# Designing a minibinder for a Clostridium HI0074 protein

The target is a nucleotidyltransferase substrate binding protein of the HI0074 family, from Clostridium.

Target sequence: MNSLNNERLKYISISMQDVIKDLDEIISIYDSQPIVIQKHLEQSFRTSFLQYKELLGNYMSQCLKILAISVNKITYADAIELCIKEEFLPKNEIVLYKTLSKFRNDTAHVYKKPPFKVLIEFYKEHRDFLINIIKTINSVIKKG

Starting binder: SLEKDKKDLVDALKNKPKSGEFYLKVLKEDAEQMGPVYGKLSEEDKKEYADIKQLVEAGEKVLQ

Structure prediction before any mutation:
């Protein structure tokens, strides 16, 4: 069994916590801003949310190394299920992970991603899910 | 796989309706954006669109 790289996992956890702080700050001021500022905040929110997704992907890559599984031999959905089984990710609803996977960068596709309104609604409704992931990572660090 | 995604969606709509309904909402919005530009989609995206339509159909049946 490969050992955990605790320093890399700590960096990921701290960075994900910083993203949550940034998203919360944007939400706290959004409604009080003029429309032109709101448009900038929407872009910042989208960029920060995608950073959270990238950090989750980096974490899962570290977990797959522990399991001796090549990242190019497993689908995202299978990797999520395996990480849940191995307690690297919380047992929260699999559809929340699948919903996260739908939030992609608009520049990679000919069509637009879900509107900003959908993204912020997801965050407001499922912030606890995103926090549970961070708590699980911290638990994995303590065990390692 | 499409069949696993259908099962997960249907299970969520029955047991965790907020999460399931949100996933279905996102799938519907993807389909609404892809439909008008279908002819410009890559072959991979055309397959994804077909899969999304089947997922939406399965989810809508649960909500009937």
């Amino acid at each position: 069994m490969n050992s955990l790289n605790n320093e890399r996992l700590k960096y990921i956890s701290i960075s994900m916590q910083d993203v949550i702080k940034d998203l919360d700050e944007i939400i706290s001021i959004y409604d009080s801003q003029p429309i032109v500022i709101q448009k900038h905040l929407e872009q910042s929110f989208r960029t920060s949310f995608l950073q959270y997704k990238e950090l989750l992907g980096n974490y899962m890559s570290q977990c797959l190394k522990i399991l001796a599984i090549s990242v190019n031999k497993i689908t995202y959905a299978d990797a999520i299920e395996l990480c849940i089984k191995e307690e690297f990710l919380p047992k929260n609803e699999i559809v929340l992970y699948k919903t996260l996977s739908k939030f992609r960068n608009d520049t990679a596709h000919v069509y637009k991603k879900p509107p900003f309104k959908v993204l912020i609604e997801f965050y407001k409704e499922h912030r606890d899910f995103l926090i549970n992931i961070i708590k699980t990572i911290n638990s994995v660090i303590k065990k390692g | 796989s499409l069949e696993k995604d259908k099962k997960d969606l249907v299970d969520a709509l029955k047991n965790k309706p907020k999460s399931g309904e949100f996933y279905l909402k996102v799938l519907k919005e993807d389909a609404e954006q892809m439909g008008p530009v279908y002819g410009k989609l890559s072959e991979e995206d055309k397959k994804e669109y077909a899969d999304i339509k089947q997922l939406v159909e399965a989810g809508e049946k649960v909500l009937q």

All structures and effects on binding described here are computer predictions rather than measurements.

## Trial 1

Problem: Binder D8 and E48 form salt bridges with target K98 and K102/R104, respectively; binder K16 touches target E93, and D45 hydrogen-bonds to target H109. Is D8→G/K16→R/D45→K/E48→D predicted to improve on the incumbent, here the starting design?

Solution: No, it is a large step backward, with no reliable binding arrangement. Removing, reversing or shortening acidic side chains may spoil their polar pairings.

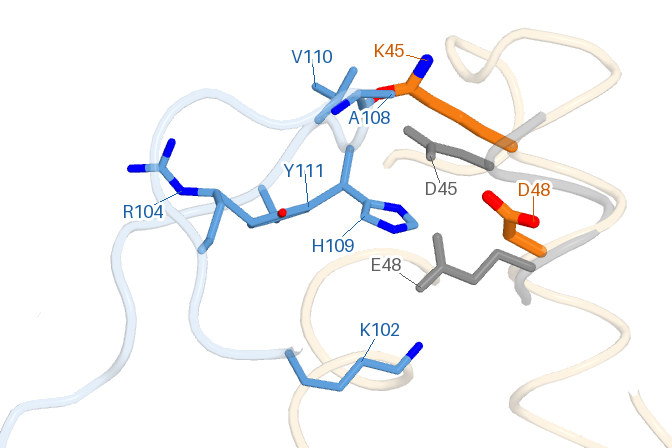
D45→K and E48→D near target K102, R104 and H109, with old side chains gray, new ones orange and target residues blue. Each close-up shows one of several predicted models, with close polar atoms joined by dashes; the description keeps to bonds found in a majority of the models.

## Trial 2

Problem: Binder K16, in a loop, rests against target E93. Does K16→N disrupt the predicted association?

Solution: No, association is essentially unaffected, and the incumbent stays. Asparagine keeps the contact and hydrogen-bonds to E93, so a positive charge seems unnecessary here.

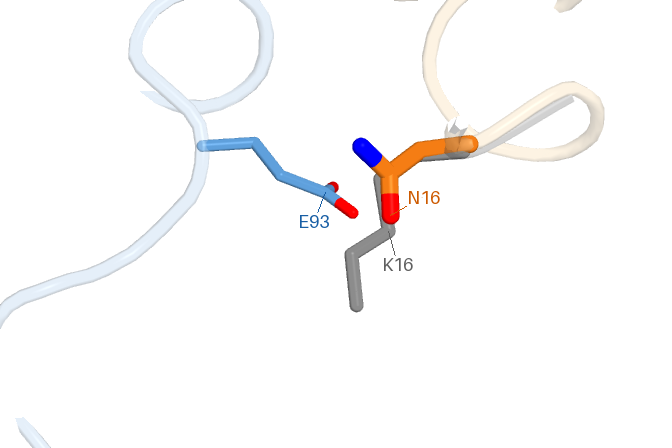
K16→N beside target E93.

## Trial 3

Problem: Y23, on the binder's second helix, lies against target V95, K98 and T99. Would you expect Y23→E to help engagement?

Solution: No, it should hinder engagement greatly, and no convincing complex emerges. Although glutamate could pair with lysine, this patch probably needs a ring covering its nonpolar atoms.

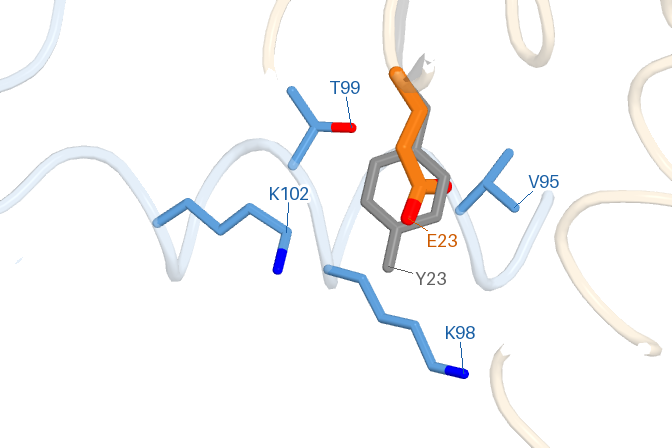
Y23→E with target V95, K98, T99 and K102.

## Trial 4

Problem: Binder A12 and Y23 meet target V95, E29 grazes target P114, P115 and V118, and E48 pairs with target K102 and R104. Does A12→L/Y23→F/E29→L/E48→D improve predicted recognition?

Solution: No, recognition worsens sharply, leaving the binder's placement uncertain. Leucine may crowd V95, or aspartate may fall short of its partners, but neither mutation is isolated.

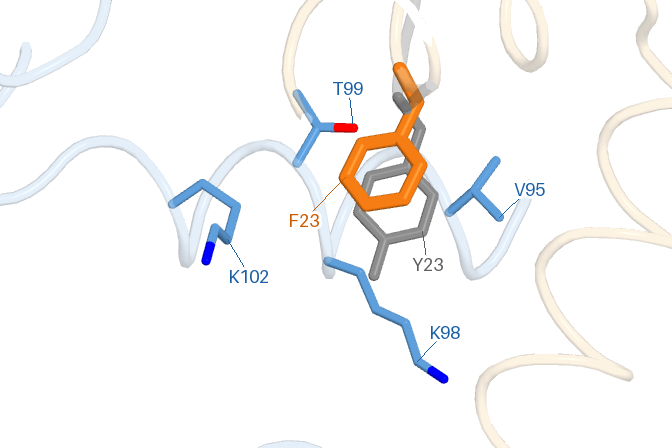
Y23→F, overlaid on the incumbent's pose, near target V95, K98 and T99.

## Trial 5

Problem: Binder Q33 contacts target Y111 and K112 and hydrogen-bonds to the backbone of K112 and K113. True or false: Q33→S is predicted to bind less tightly than the incumbent.

Solution: False; it is predicted to bind more tightly and becomes the incumbent. Serine retains only the Y111 contact, so the contacts do not explain the gain. A shorter side chain may simply fit this target loop better.

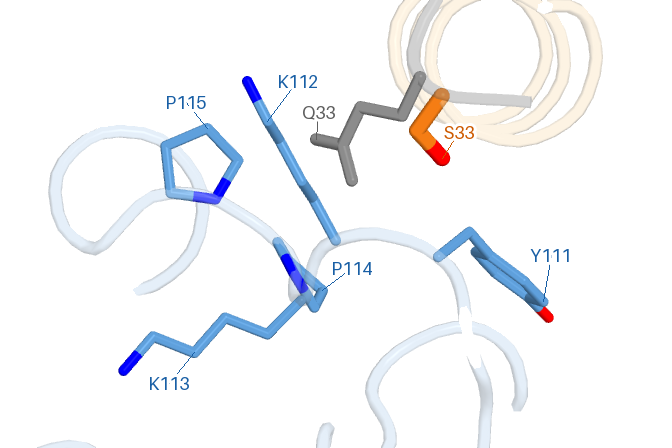
Q33→S beside target Y111, K112 and K113.

## Trial 6

Problem: Binder K25 forms a salt bridge with target E121. Is K25→R predicted to beat the incumbent?

Solution: No, they are roughly equal, and lysine stays. Arginine makes the same bridge, suggesting that either positive side chain serves.

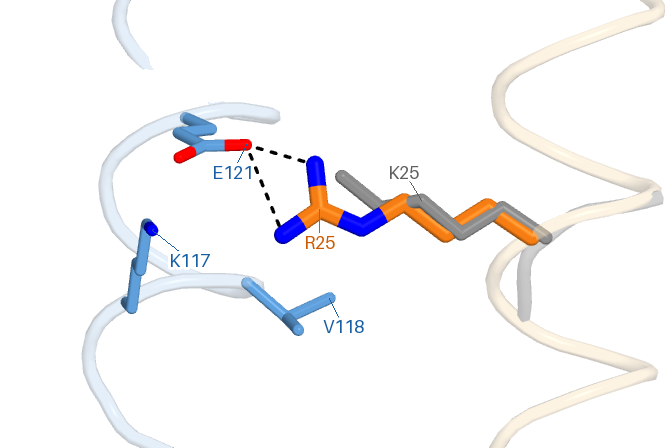
K25→R near target V118 and E121.

## Trial 7

Problem: Binder K4 pairs with target E81, K16 touches target E93, L41 leans on target Y111, and E48 bridges target K102 and R104. Does K4→M/K16→F/L41→A/E48→D disrupt the modelled association?

Solution: Yes, severely. F16 still touches E93, but M4 only brushes target K98, and A41 and D48 lose steady contact. New packing by binder E29 and D45 evidently cannot compensate. The lost salt bridges are plausible causes.

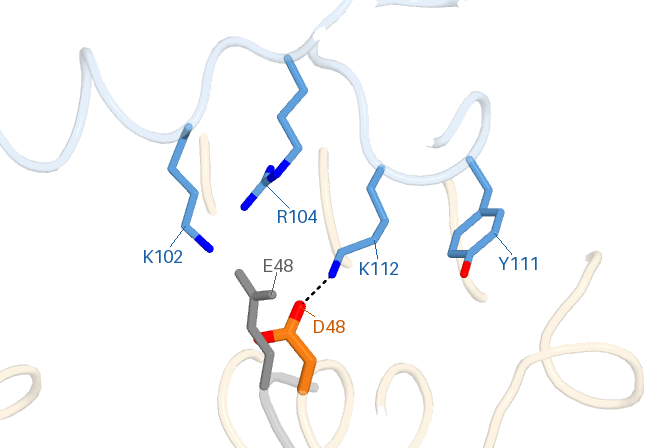
E48→D with target K102, R104 and Y111.

## Trial 8

Problem: Binder K4, D8 and K25 pair with target E81, K98 and E121, respectively, while S33 touches target Y111. Would you expect K4→N/D8→N/K25→A/S33→G to help engagement?

Solution: No, it should hinder engagement badly. N8 still rests on target I94, but those salt bridges vanish and G33 hardly reaches Y111. Neutralizing so many paired charges probably costs considerable attraction.

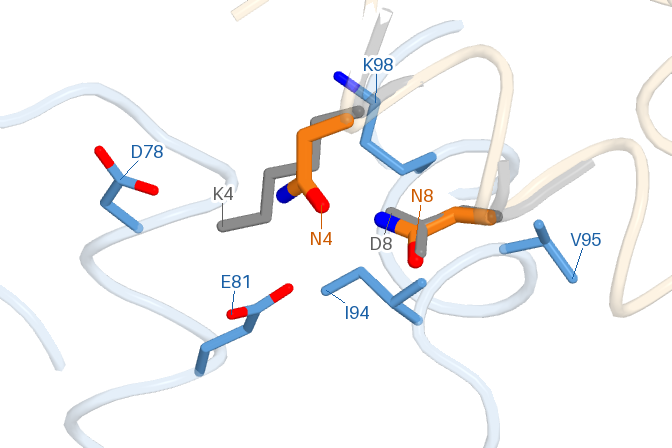
K4→N and D8→N near target E81, I94 and K98.

## Trial 9

Problem: Binder D8 pairs with target K98, K16 and S19 meet target E93, and Y23 covers target V95, K98 and T99. Does D8→E/K16→N/S19→D/Y23→F improve predicted recognition?

Solution: No, recognition worsens. E8 and F23 preserve their predecessors' contacts, while N16 drifts from E93. D19 gains a hydrogen bond to target H126 but replaces the one to E93 with a likely repulsion between acids.

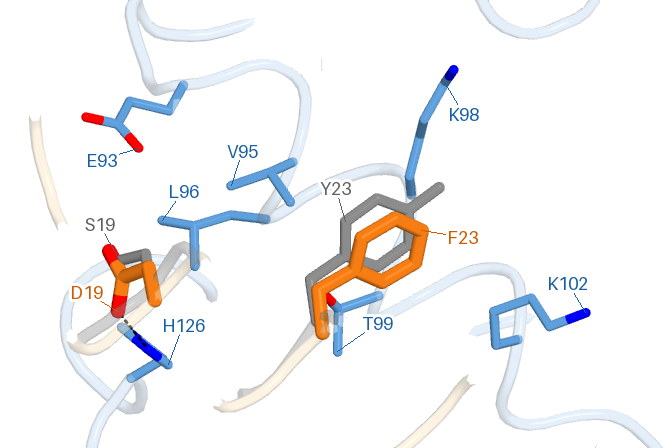
S19→D and Y23→F among target E93, V95, K98, T99 and H126.

## Trial 10

Problem: Binder V37, in a loop, skims target V110 and Y111. True or false: V37→A is predicted to weaken binding.

Solution: False; predicted binding is roughly equal, and valine stays. Alanine still skims V110, so this marginal contact apparently contributes little.

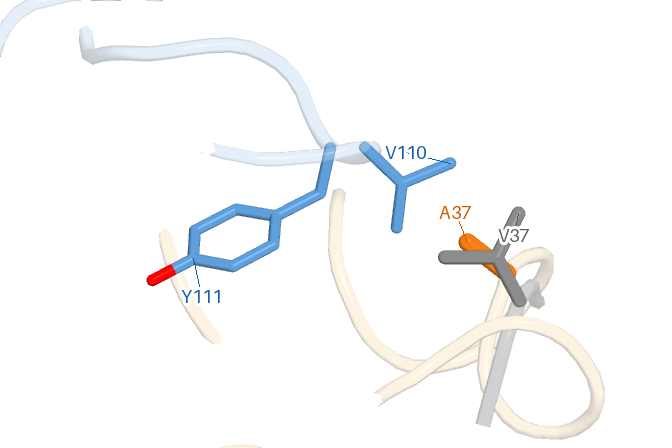
V37→A beside target V110 and Y111.

## Trial 11

Problem: Binder L9 grazes target V95, and K16 touches target E93; binder D30 forms a salt bridge with target K102, which I52 brushes. Is L9→A/K16→R/D30→N/I52→M predicted to improve on the incumbent?

Solution: No, it is a step backward. A9 still grazes V95, R16 gains a salt bridge to E93, and M52 loses contact. N30 hydrogen-bonds to K102's backbone instead of pairing with its charge, possibly a poor trade.

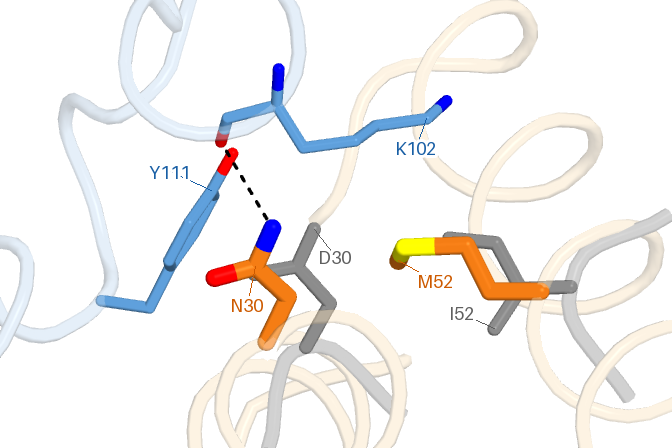
D30→N and I52→M near target K102 and Y111.

## Trial 12

Problem: Binder D5 and D30 pair with target K98 and K102, respectively; S33 touches target Y111, and V37 skims target V110 and Y111. Does D5→E/D30→F/S33→E/V37→A disrupt the predicted association?

Solution: Yes, association suffers. E5 keeps its bridge, while E33 and A37 make only glancing contacts. F30 lies against K102 and Y111 but cannot form a salt bridge. That loss, or renewed bulk at 33, may be responsible.

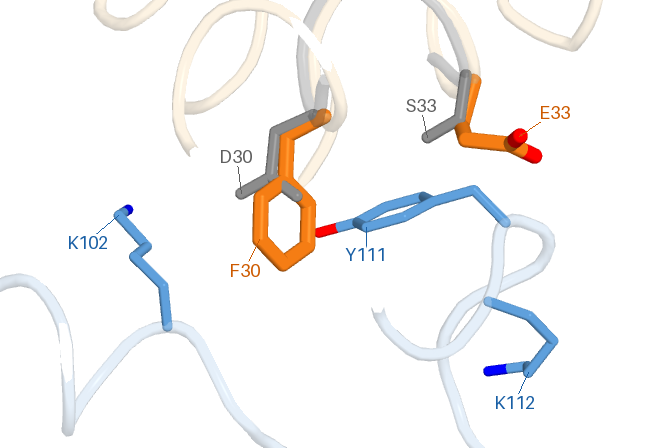
D30→F and S33→E with target K102, Y111 and K112.

## Trial 13

Problem: L9, on the binder's first helix, only just reaches target V95. Would you expect L9→Y to help engagement?

Solution: No, it should hinder engagement greatly; the binder finds no dependable position. So slight an original contact cannot explain this. Perhaps the ring crowds the interface or disturbs the binder's own helix packing.

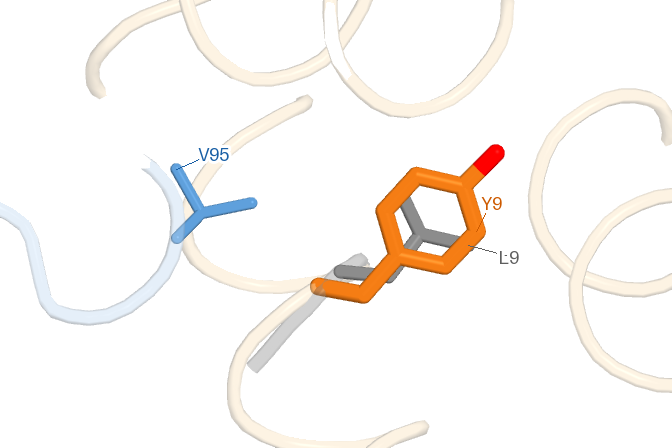
L9→Y beside target V95.

## Trial 14

Problem: Binder K18 pairs with target E125, Y23 covers target V95, K98 and T99, M34 rests on target Y111, and V37 skims the same loop. Does K18→R/Y23→G/M34→I/V37→I improve predicted recognition?

Solution: No, recognition worsens drastically, with no credible docking. Glycine is the leading suspect, since it removes the ring and tends to destabilize helices, though the other mutations may contribute.

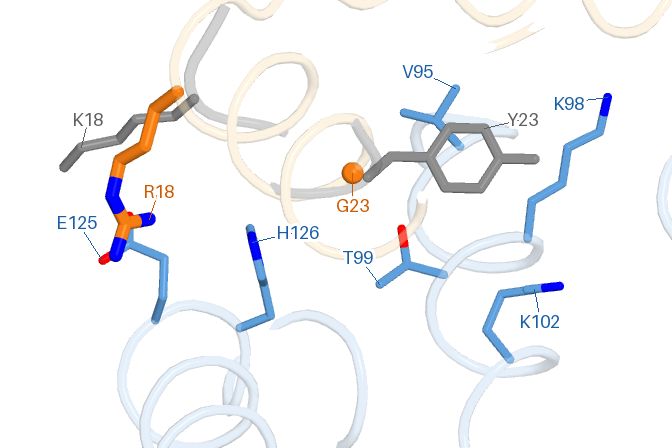
Y23→G and K18→R, overlaid on the incumbent's pose, near target V95, K98, T99 and E125.

## Trial 15

Problem: Binder K4 and D30 pair with target E81 and K102, respectively; binder E21 and D51 make no lasting target contact. True or false: K4→R/E21→R/D30→E/D51→N is predicted to bind less tightly.

Solution: False; predicted binding tightens, and this variant becomes the incumbent. R4 shifts to target A77 and D78, while R21 and N51 stay off the interface. E30 keeps the K102 bridge and reaches target Y111. Binder D8 leaves the like-charged target E81, although binder E48 loses target R104. Glutamate's reach may help, but the credit cannot be divided.

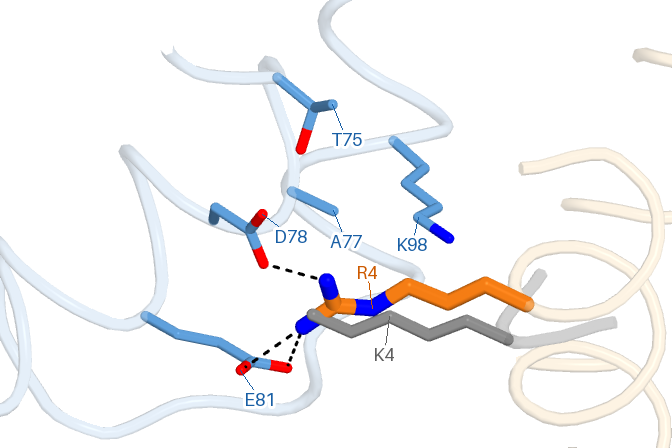
K4→R near target A77, D78 and E81.

## Trial 16

Problem: Binder R4 pairs with target D78, V26 touches target K102 and F103, E29 grazes target P115 and V118, and E30 meets target K102 and Y111. Is R4→K/V26→F/E29→W/E30→Q predicted to improve on the incumbent?

Solution: No, it is far behind. K4 returns to target E81, and the new rings spread over the target around P114, but Q30 loses the K102 bridge. Extra bulk apparently cannot replace that pairing and may itself strain the fit.

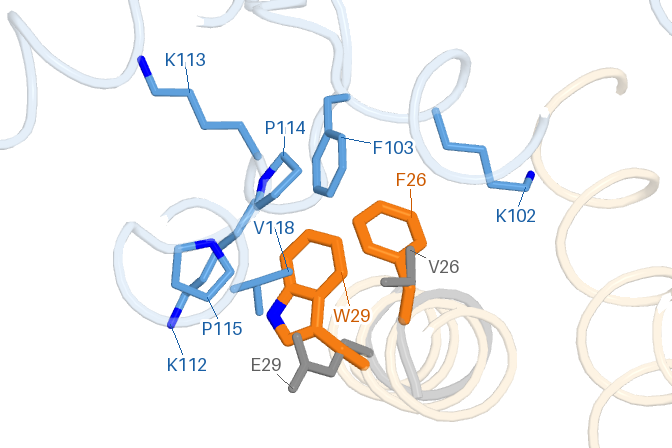
V26→F and E29→W against target K102, F103, P114, P115 and V118.

## Trial 17

Problem: Binder D8 and Y23 contact target K98, S19 meets target E93 and L96, and E30 pairs with target K102. Does D8→E/S19→W/Y23→W/E30→L disrupt the computed association?

Solution: Yes, profoundly, and no trustworthy arrangement remains. The tryptophans may overfill the interface, while leucine cannot balance K102's charge.

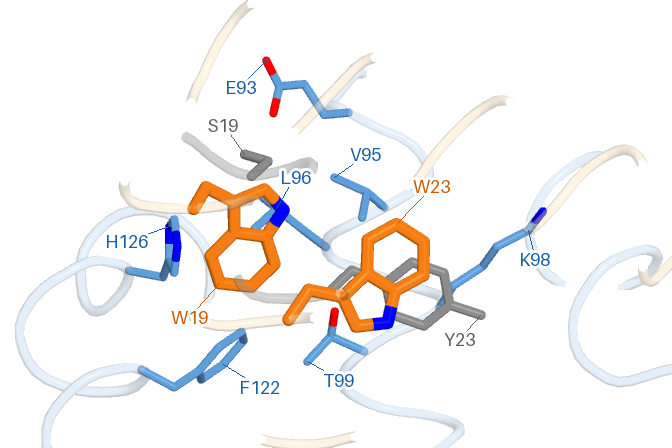
S19→W and Y23→W near target E93, V95, L96 and T99.

## Trial 18

Problem: Binder D8 and K25 pair with target K98 and E121, respectively; L9 grazes target V95, and D45 meets target H109 and Y111. Would you expect D8→V/L9→F/K25→P/D45→Q to help engagement?

Solution: No, it should hinder engagement severely, leaving the complex unresolved. Proline could break the second helix, charged partners disappear, and a ring at 9 may again fit poorly.

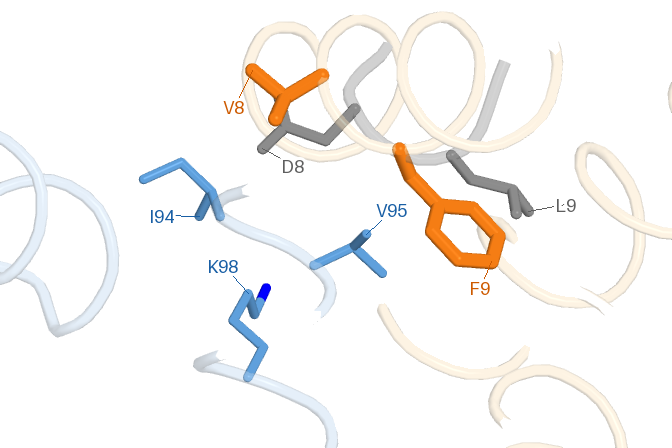
D8→V and L9→F near target I94, V95 and K98.

## Trial 19

Problem: Binder R4 meets target A77 and D78, E29 grazes target P115 and V118, L41 leans on target Y111, and G59 has no steady target contact. Does R4→K/E29→L/L41→A/G59→A improve predicted recognition?

Solution: Yes, recognition improves, and these mutations are kept. K4 regains target E81 and binder E48 regains target R104, although binder D8 again approaches E81. L29 remains peripheral, A41 merely brushes target V110, and A59 stays off the interface, perhaps stabilizing its helix. The cause is not isolated, but E29→L and L41→A are evidently tolerable despite their company in trials 4 and 7.

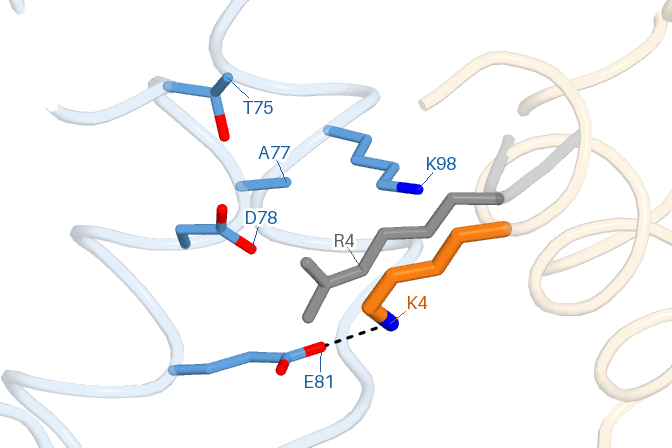
R4→K with target D78 and E81.

## What the target wants

The best design comes from trial 19: SLEKDKKDLVDALKNKPKSGRFYLKVLKLEAESMGPVYGKASEEDKKEYANIKQLVEAAEKVLQ

It carries E21→R/E29→L/D30→E/Q33→S/L41→A/D51→N/G59→A and is predicted to bind far better than the start, with a confidently modelled interface.

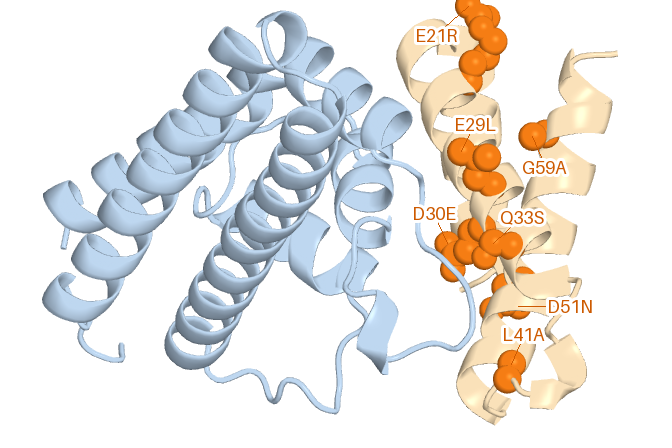
The final complex, with the target pale blue, the binder pale orange and side chains that differ from the start as orange spheres.

The predictions favor a packed center on the binder's second helix. Binder F22, never varied, covers target T99, V118, E121 and F122; Y23 covers target V95, K98 and T99; and V26 touches target K102. Keep a ring at 23, with tyrosine the best-supported choice.

Around that center, they favor matched charges: binder acids at 5 and 8 for target K98, glutamates at 30 and 48 for target K102 and R104, and positive side chains at 4, 18 and 25 for target E81 or D78, E125 and E121. Most of this evidence comes from combined mutations.

Along the target's H109–K112 loop, binder M34 and V37 pack against Y111, and D45 hydrogen-bonds to H109. Serine at 33, the only gain traced to a single mutation, ends up hydrogen-bonded to K112's backbone. Positions 16 and 37 tolerate some change.

The predictions disfavor glutamate at 23 and tyrosine at 9. More tentatively, avoid an acid at 19 beside target E93, an uncharged residue at 30, a shortened acid at 48, glycine or proline within the second helix, and large rings added merely to make more contact.